# Side-chain replacements in a minibinder against a DUF3291 domain-containing protein

The target was a DUF3291 domain-containing protein from Cyanobacteriota.

Target sequence: MQSYHLAQFNIARMRAPLRDPIMATFVEQLEEINAIADQTPGFIWRLVGDDAIGATSIRPYEDDRWLINLSVWESIEALSNYVYRSQHGRSMQNRRDWFEKSNQATFVLWWIESGHIPTVEEAQIRLEQLRQHGTTPTAFTFRQPFPSPNQRSEV

Starting binder sequence: MITLEELEKIFDKGFDALDALYEKILEFADETDDEEKVEELFEIFVKILNKLIRDRKELDLEILKNQ

Predicted structure:
Amino acid sequence: MQSYHLAQFNIARMRAPLRDPIMATFVEQLEEINAIADQTPGFIWRLVGDDAIGATSIRPYEDDRWLINLSVWESIEALSNYVYRSQHGRSMQNRRDWFEKSNQATFVLWWIESGHIPTVEEAQIRLEQLRQHGTTPTAFTFRQPFPSPNQRSEV
Amino acid sequence: MITLEELEKIFDKGFDALDALYEKILEFADETDDEEKVEELFEIFVKILNKLIRDRKELDLEILKNQ
Repeated sequence: MQSYHLAQFNIARMRAPLRDPIMATFVEQLEEINAIADQTPGFIWRLVGDDAIGATSIRPYEDDRWLINLSVWESIEALSNYVYRSQHGRSMQNRRDWFEKSNQATFVLWWIESGHIPTVEEAQIRLEQLRQHGTTPTAFTFRQPFPSPNQRSEV
Repeated sequence: MITLEELEKIFDKGFDALDALYEKILEFADETDDEEKVEELFEIFVKILNKLIRDRKELDLEILKNQ
């Protein structure tokens, strides 16, 4: 039986360049928050750039202000536990100081086969699918967490 | 009698209420030195969120079974 893992991708547009003093507290917290992810039950993998400060050196959009996060989790519950329980959740008040609000989706989930490592290009496609079509079995959010392919095939 | 569309709307309202709760916990966190209480509130929030996520997934599975 093929098992599946959950991929998660999100983007956020910085209000200033990463090296600007207003971003300093974000950068200081990032290594700790990512270490918490690494230790969270159900964590599998996350994208890390060349400078080893998360994925902050990876800039896949023409607009250089967009930062990305890409990670893989055993389940939706493992991901939600990390996203909301960690210091990451408490720093969201400061996130409005660091990041712009978006009028489009900036967070997408999808199922991948166990052992697959998603690419940034794959993740960008999934986010665009969500933006164009809303939630579907191939691109969704916590509000409509589609069952894995194994669960759907049992119908 | 409740329709599938009405159930979906109720779930959406539940997620909206959780978003509002999250914002209130953030406001409380800015106003207090009691980090232990703030952590308790986020743990309660996550528990409720995870249950809503599970129940929504179960609804979608039941819809698939009846198609």

All structures and effects described here were computed, and none was measured by experiment.

## The target's Arg143 loop and the edges of the interface

The first design introduced D16E/R56L into the starting binder, which served as the template (the best design so far). Asp16, in binder helix 1, had formed a salt bridge with target Arg143, and Arg56, in helix 2, had rested against target Gln144 and Pro145. The binder bearing D16E/R56L was predicted to engage the target far less tightly than the template. It could not be placed reliably on the target. Both replacements altered contacts with the same loop, and their effects could not be separated here.

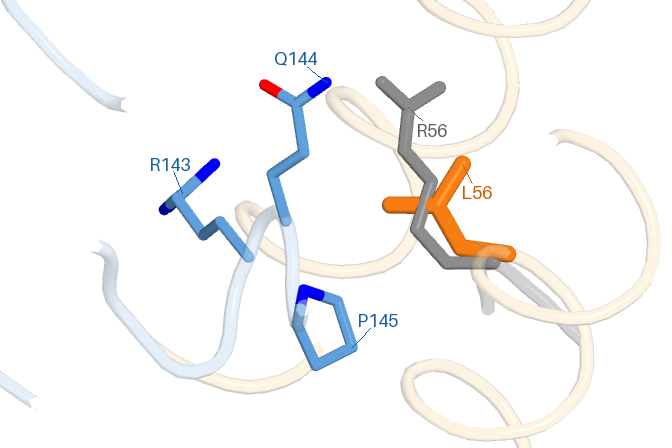
R56L, overlaid on the template's pose, is shown beside target Arg143, Gln144 and Pro145, with the old side chain gray, the new one orange and target residues blue. Dashes in these pictures mark polar contacts in a single prediction; the text goes by what most predictions agree on, which may be fewer bonds.

In L26E/R56S, Arg56 again gave way, together with Leu26 of helix 1, which had lain against target Met92. This variant was predicted to be a far weaker binder than the template. No dependable binding arrangement emerged. Glutamate put a charge at a nonpolar contact and serine lacked the reach of arginine, so either could have been responsible.

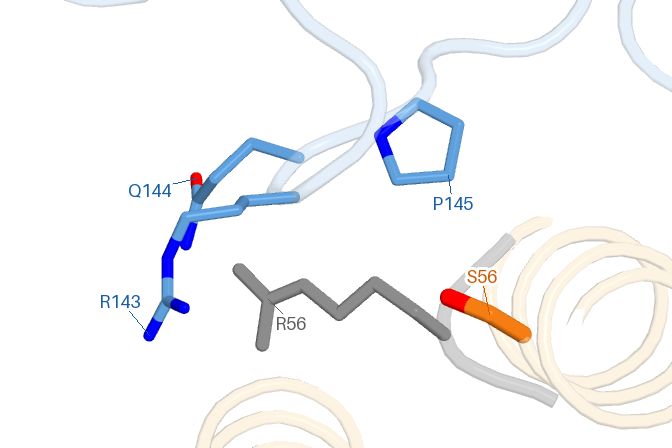
R56S is shown with target Arg143, Gln144 and Pro145.

E39D shortened an acidic side chain in helix 2 that had only grazed target Gln87. Its computed binding was on par with that of the template. Asp39 made no persistent contact with the target, and so marginal an interaction was presumably cheap to lose. The template was retained.

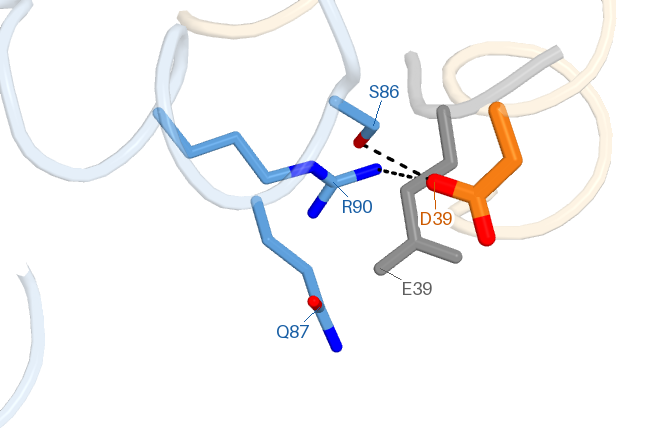
E39D is shown with target Ser86, Gln87 and Arg90.

D16E was next made alone, lengthening the binder residue that had paired with target Arg143. The predicted effect on binding was strongly unfavorable. The position of the binder became uncertain even though its charge was unchanged, which suggested that the salt bridge depended on the shorter reach of aspartate. This replacement could by itself have accounted for the result with D16E/R56L.

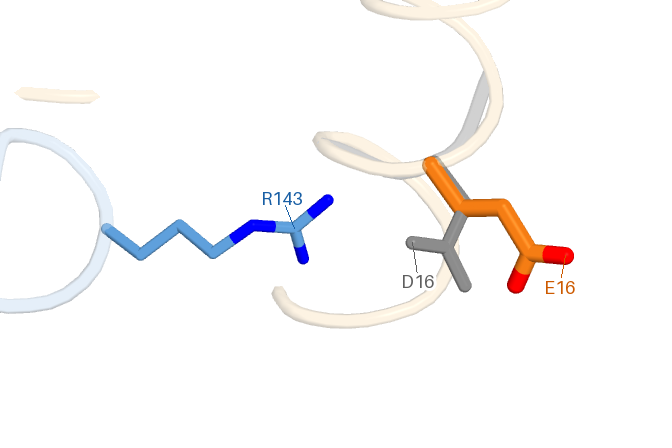
D16E, overlaid on the template's pose, is shown with target Arg143.

L64W put a large aromatic ring near the end of helix 2, where Leu64 had leaned on target Arg152. In the predictions, it seemed not to matter for binding. Trp64 touched the same arginine and found no new partner, so this edge of the interface apparently had room for bulk without rewarding it. Leucine was kept.

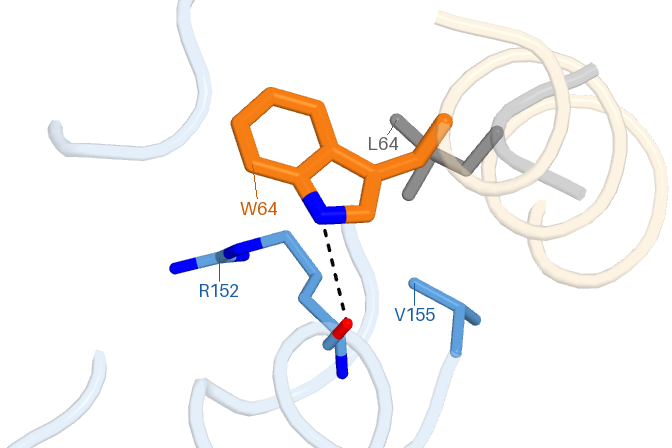
L64W is shown with target Arg152 and Val155.

## The surface around target Tyr84

Y22D/V46A reduced the size of binder residues on both helices. Tyr22 had lain against target Tyr84, and Val46 against Asn81, Tyr84 and Arg85. The binder bearing this pair was predicted to engage the target about as tightly as the template.

Its pose, however, shifted. Asp22 formed a salt bridge with target Arg95, and Ala46 touched Tyr84 and Gln87. Binder Glu23 paired with target Lys101, and Leu26 met Arg95 and Arg96. Meanwhile, binder Phe45 and Leu49 left target Tyr84, and Asn50 lost its hydrogen bond to Asn81. The gains seemed to offset the losses, and neither replacement was carried forward.

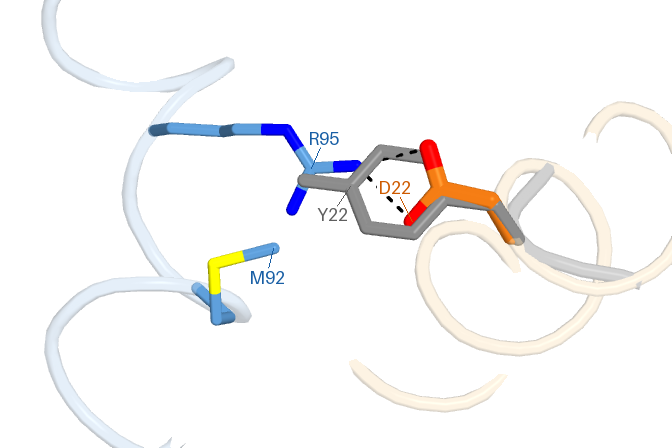
Y22D is shown with target Met92 and Arg95, with the old binder overlaid on the new pose.

L49Y exchanged an aliphatic side chain for an aromatic one in the middle of helix 2, where Leu49 had contacted target Tyr84. The variant was predicted to be a stronger binder than the template. Tyr49 kept that contact, added a hydrogen bond to Tyr84 and reached target Phe142, although binder Phe15 no longer touched Phe142. Tyrosine probably suited the site because its ring could span the two target aromatics while its hydroxyl found a polar partner. This design became the template.

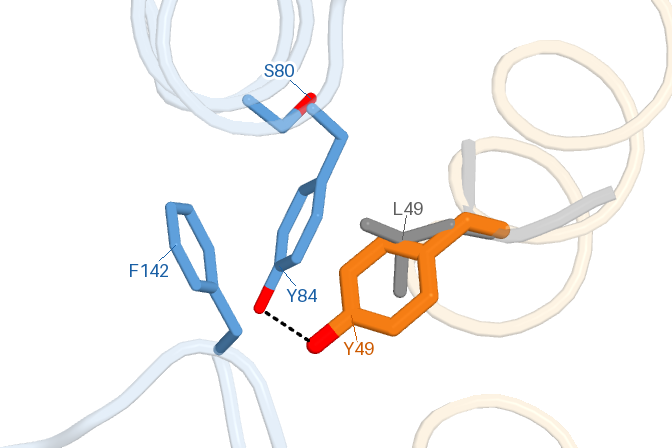
L49Y is shown with target Ser80, Tyr84 and Phe142.

## The rim toward target Arg90 and Gln93

E43D shortened a helix 2 residue that had made no lasting contact with the target. Binding was computed to be on par with that of the template. Asp43 likewise stayed clear of the target, consistent with an exposed position where either acid would serve. Glutamate was retained.

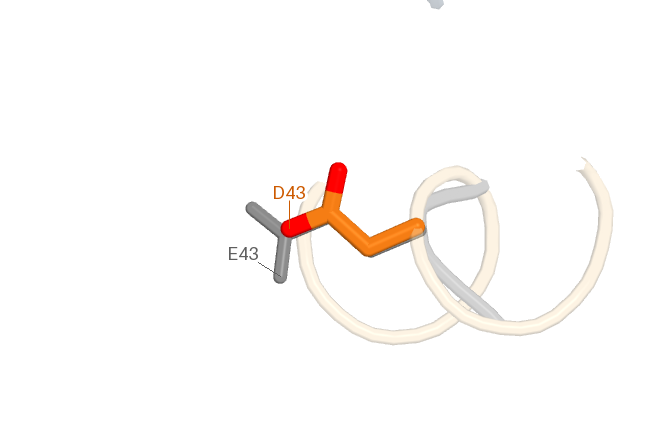
E43D is shown with no target residue close enough to be drawn.

L26A trimmed a helix 1 side chain that, in the current template, sat against target Gly89 and Gln93, with a backbone hydrogen bond also linking it to Gln93. The predicted effect was unfavorable for binding. Ala26 merely brushed Gln93. A methyl group was probably too small to cover this stretch of target helix as leucine had, and the replacement was dropped.

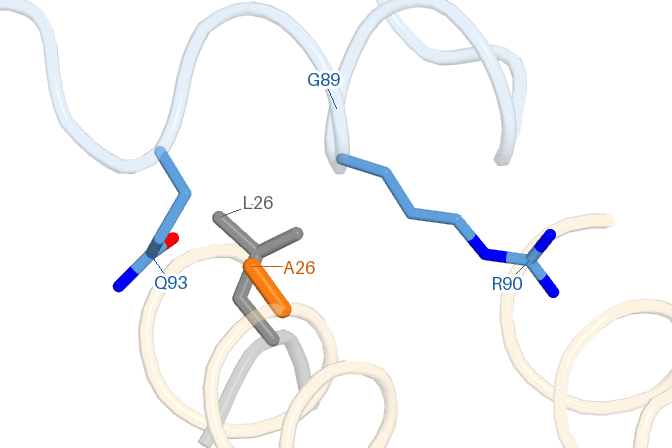
L26A is shown with target Gly89, Arg90 and Gln93.

A29T added a hydroxyl group one turn further along helix 1, where Ala29 had been in faint contact with target Arg90. It appeared to make no difference to modelled binding. Thr29 did form a hydrogen bond to target Gln93, but a bond at the rim may have done little more than replace one to water. The template was unchanged.

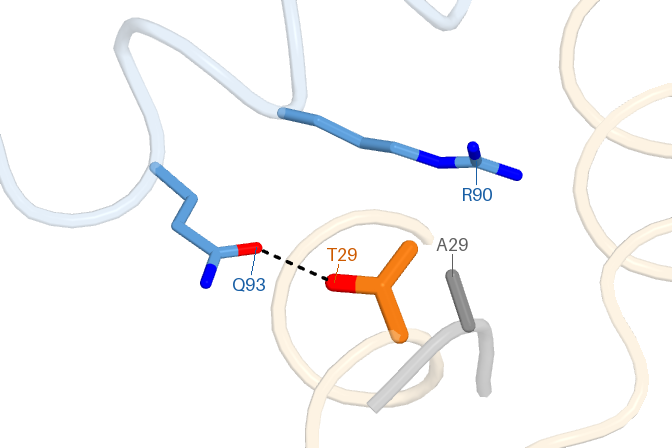
A29T is shown with target Arg90 and Gln93.

## The target's Ser80 helix and Pro145 loop

N50K/K65V altered the middle and the end of binder helix 2. Asn50 had touched target Glu77 and hydrogen-bonded to Ser80 and Asn81, while Lys65 had rested on Val155. The binder bearing N50K/K65V was predicted to engage the target far less tightly than the template. Its placement could not be resolved with confidence. Lysine was plausibly too long to reproduce the close hydrogen bonds of asparagine, despite the nearby acid, but a contribution from K65V could not be excluded.

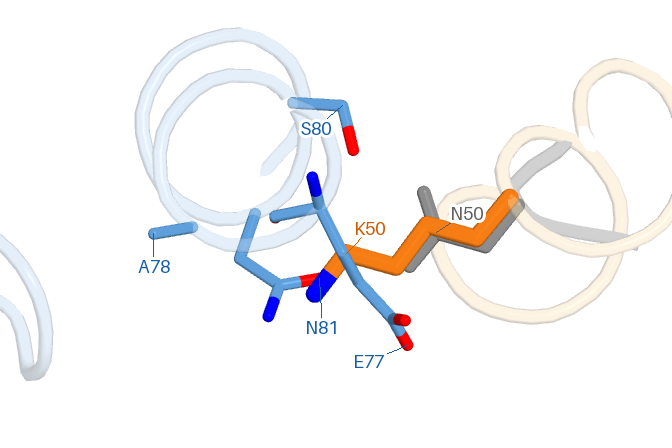
N50K, overlaid on the template's pose, is shown with target Glu77, Ala78, Ser80 and Asn81.

R56K preserved the positive charge of the binder residue lying along target Gln144 and Pro145. The variant was predicted to be a far weaker binder than the template. As with the designs containing leucine or serine here, no reliable pose was obtained. Charge alone was evidently insufficient, and the broad, flat guanidinium group of arginine may have been needed to fit against the loop.

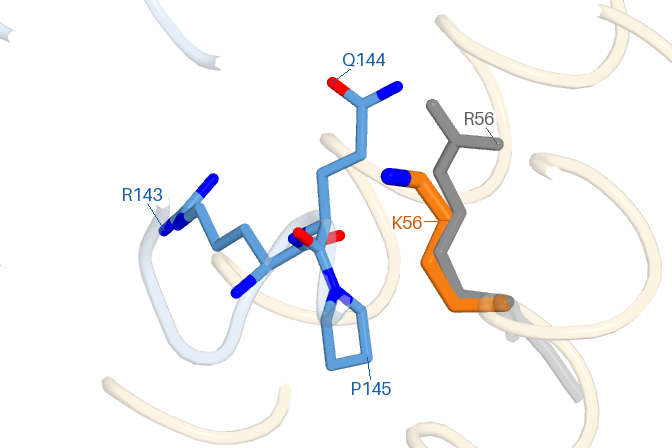
R56K, overlaid on the template's pose, is shown with target Arg143, Gln144 and Pro145.

D16Q/L26A combined replacements at binder Asp16, the salt-bridge partner of target Arg143, and Leu26, which had covered Gly89 and Gln93. Computed binding was far weaker than that of the template. The model gave no trustworthy position for the binder. Since L26A alone had cost less, D16Q probably deepened the loss. Glutamine lacked the charge of aspartate and, like glutamate, was longer.

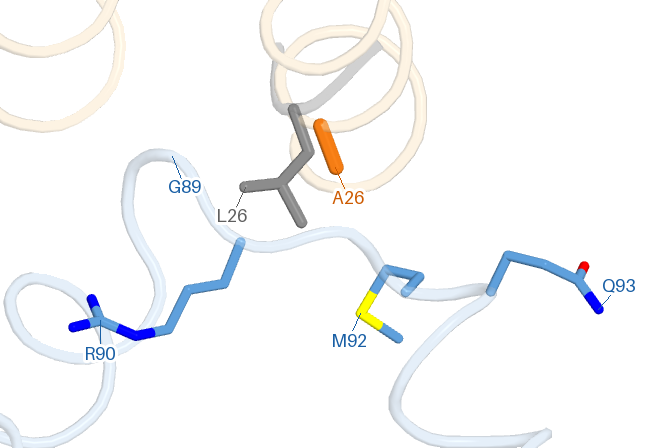
L26A is shown with target Gly89, Arg90, Met92 and Gln93.

I53G removed a helix 2 side chain that had nestled among target Ile76, Phe142 and Pro145. The predicted effect on binding was strongly unfavorable. Gly53 only skimmed Phe142, Arg143 and Pro145, and the pose shifted. Binder Lys57 gained contact with target Phe146, but helix 1 lost the backbone hydrogen bond between Asp12 and target Arg143, the salt bridge from Glu23 to Arg95, and the contact of Leu26 with Gly89. Glycine probably left a hydrophobic hollow unfilled and may also have loosened the helix.

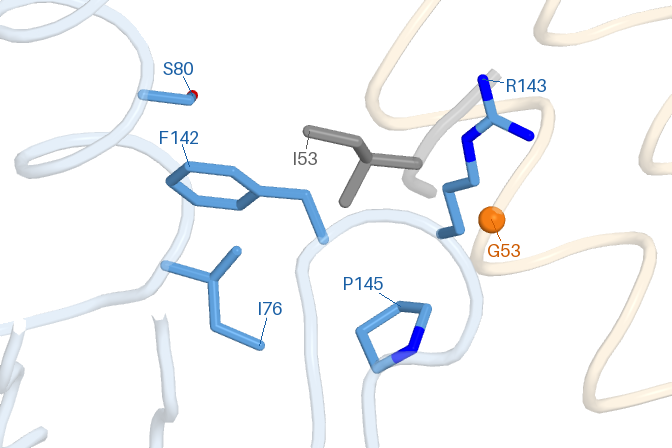
I53G is shown with target Ile76, Ser80, Phe142, Arg143 and Pro145.

K57Y/D60N replaced charged residues on successive turns of helix 2. Lys57 had rested on target Pro147, and Asp60 had scarcely reached Gln144. In the predictions, the pair seemed to help binding greatly.

Tyr57 lay against target Ile76, Pro145, Phe146 and Pro147 and hydrogen-bonded to Gln151. Asn60 touched Phe146 and formed a hydrogen bond to the backbone of Pro145. Elsewhere, binder Arg56 gained a hydrogen bond to the backbone of target Arg143, Glu43 a salt bridge with Arg85, and Phe42 a contact with Arg90. The backbone hydrogen bond between binder Asp12 and Arg143 was lost, as was the contact of Ile53 with Ile76.

An aromatic ring likely suited this proline-rich surface, and the asparagine amide could donate a hydrogen bond to a backbone carbonyl, which aspartate could not. Neither replacement was tested alone, so the gain belonged to the pair. Both were carried into the new template.

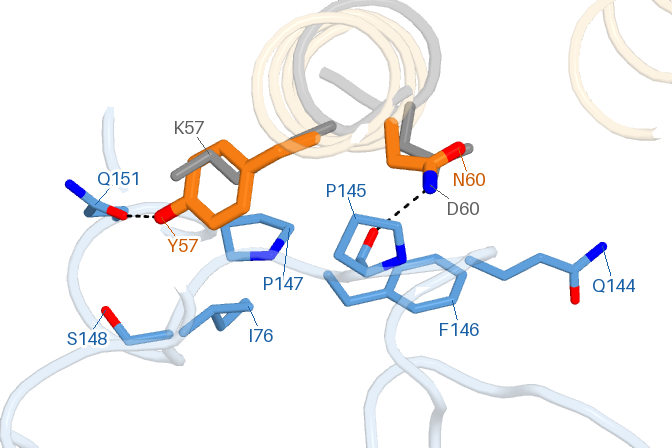
K57Y/D60N is shown with target Ile76, Gln144, Pro145, Phe146, Pro147, Ser148 and Gln151.

## The segment from target Arg85 to Arg90

F42L removed an aromatic ring from helix 2 that had contacted target Arg85, Ser86 and Arg90. The binder bearing F42L was predicted to engage the target about as tightly as the template. Leu42 touched target His88 instead, and binder Glu39 formed a salt bridge with Arg85. Binder Leu26 lost its contact with target Gln93, and Glu35 its salt bridge with Arg90. This region apparently allowed alternative arrangements of similar value, and phenylalanine was kept.

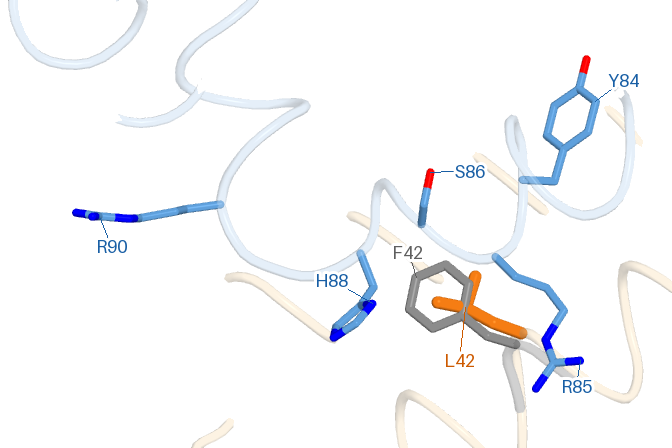
F42L is shown with target Tyr84, Arg85, Ser86, His88 and Arg90.

## The interface as a whole

The best design overall carried L49Y/K57Y/D60N. It was predicted to bind far more strongly than the starting binder, and its interface was modelled with confidence.

Final binder sequence: MITLEELEKIFDKGFDALDALYEKILEFADETDDEEKVEELFEIFVKIYNKLIRDRYELNLEILKNQ

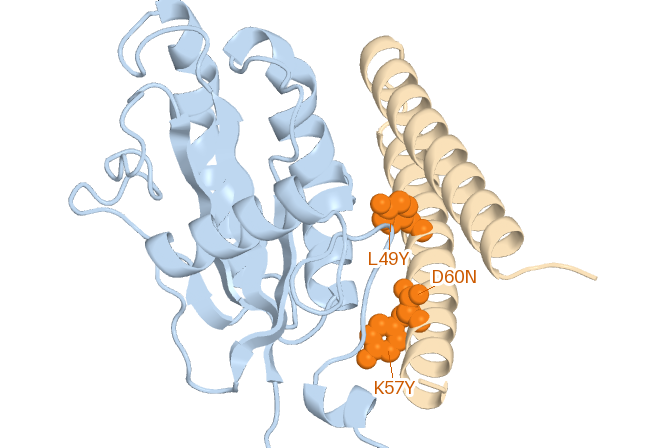
The final complex is shown with the target pale blue, the binder pale orange and the side chains of L49Y/K57Y/D60N as orange spheres.

The predictions favored a binder closely fitted to the target loop from Phe142 to Pro147. This called for a short acid at binder position 16 to pair with target Arg143, arginine at 56 along Gln144 and Pro145, and a hydrophobic side chain such as isoleucine at 53 against Phe142 and Pro145. Tyrosine at 57 and asparagine at 60, taken together, extended the fit with ring contacts and hydrogen bonds.

On the adjoining target surface, the predictions favored tyrosine at binder position 49 between Tyr84 and Phe142, and leucine over alanine at 26 against Gly89 and Gln93. Asparagine at 50 appeared worth keeping for its hydrogen bonds to Ser80 and Asn81, although it was never varied alone. Binder positions 29, 39, 42, 43 and 64 tolerated the replacements tried without predicted gain, as did 22 and 46 together, with a shift in pose.

The changes to avoid, according to the predictions, were those that shrank the nonpolar side chains at binder positions 26 and 53 or replaced Asp16 or Arg56, where even a substitute of the same charge greatly weakened modelled binding.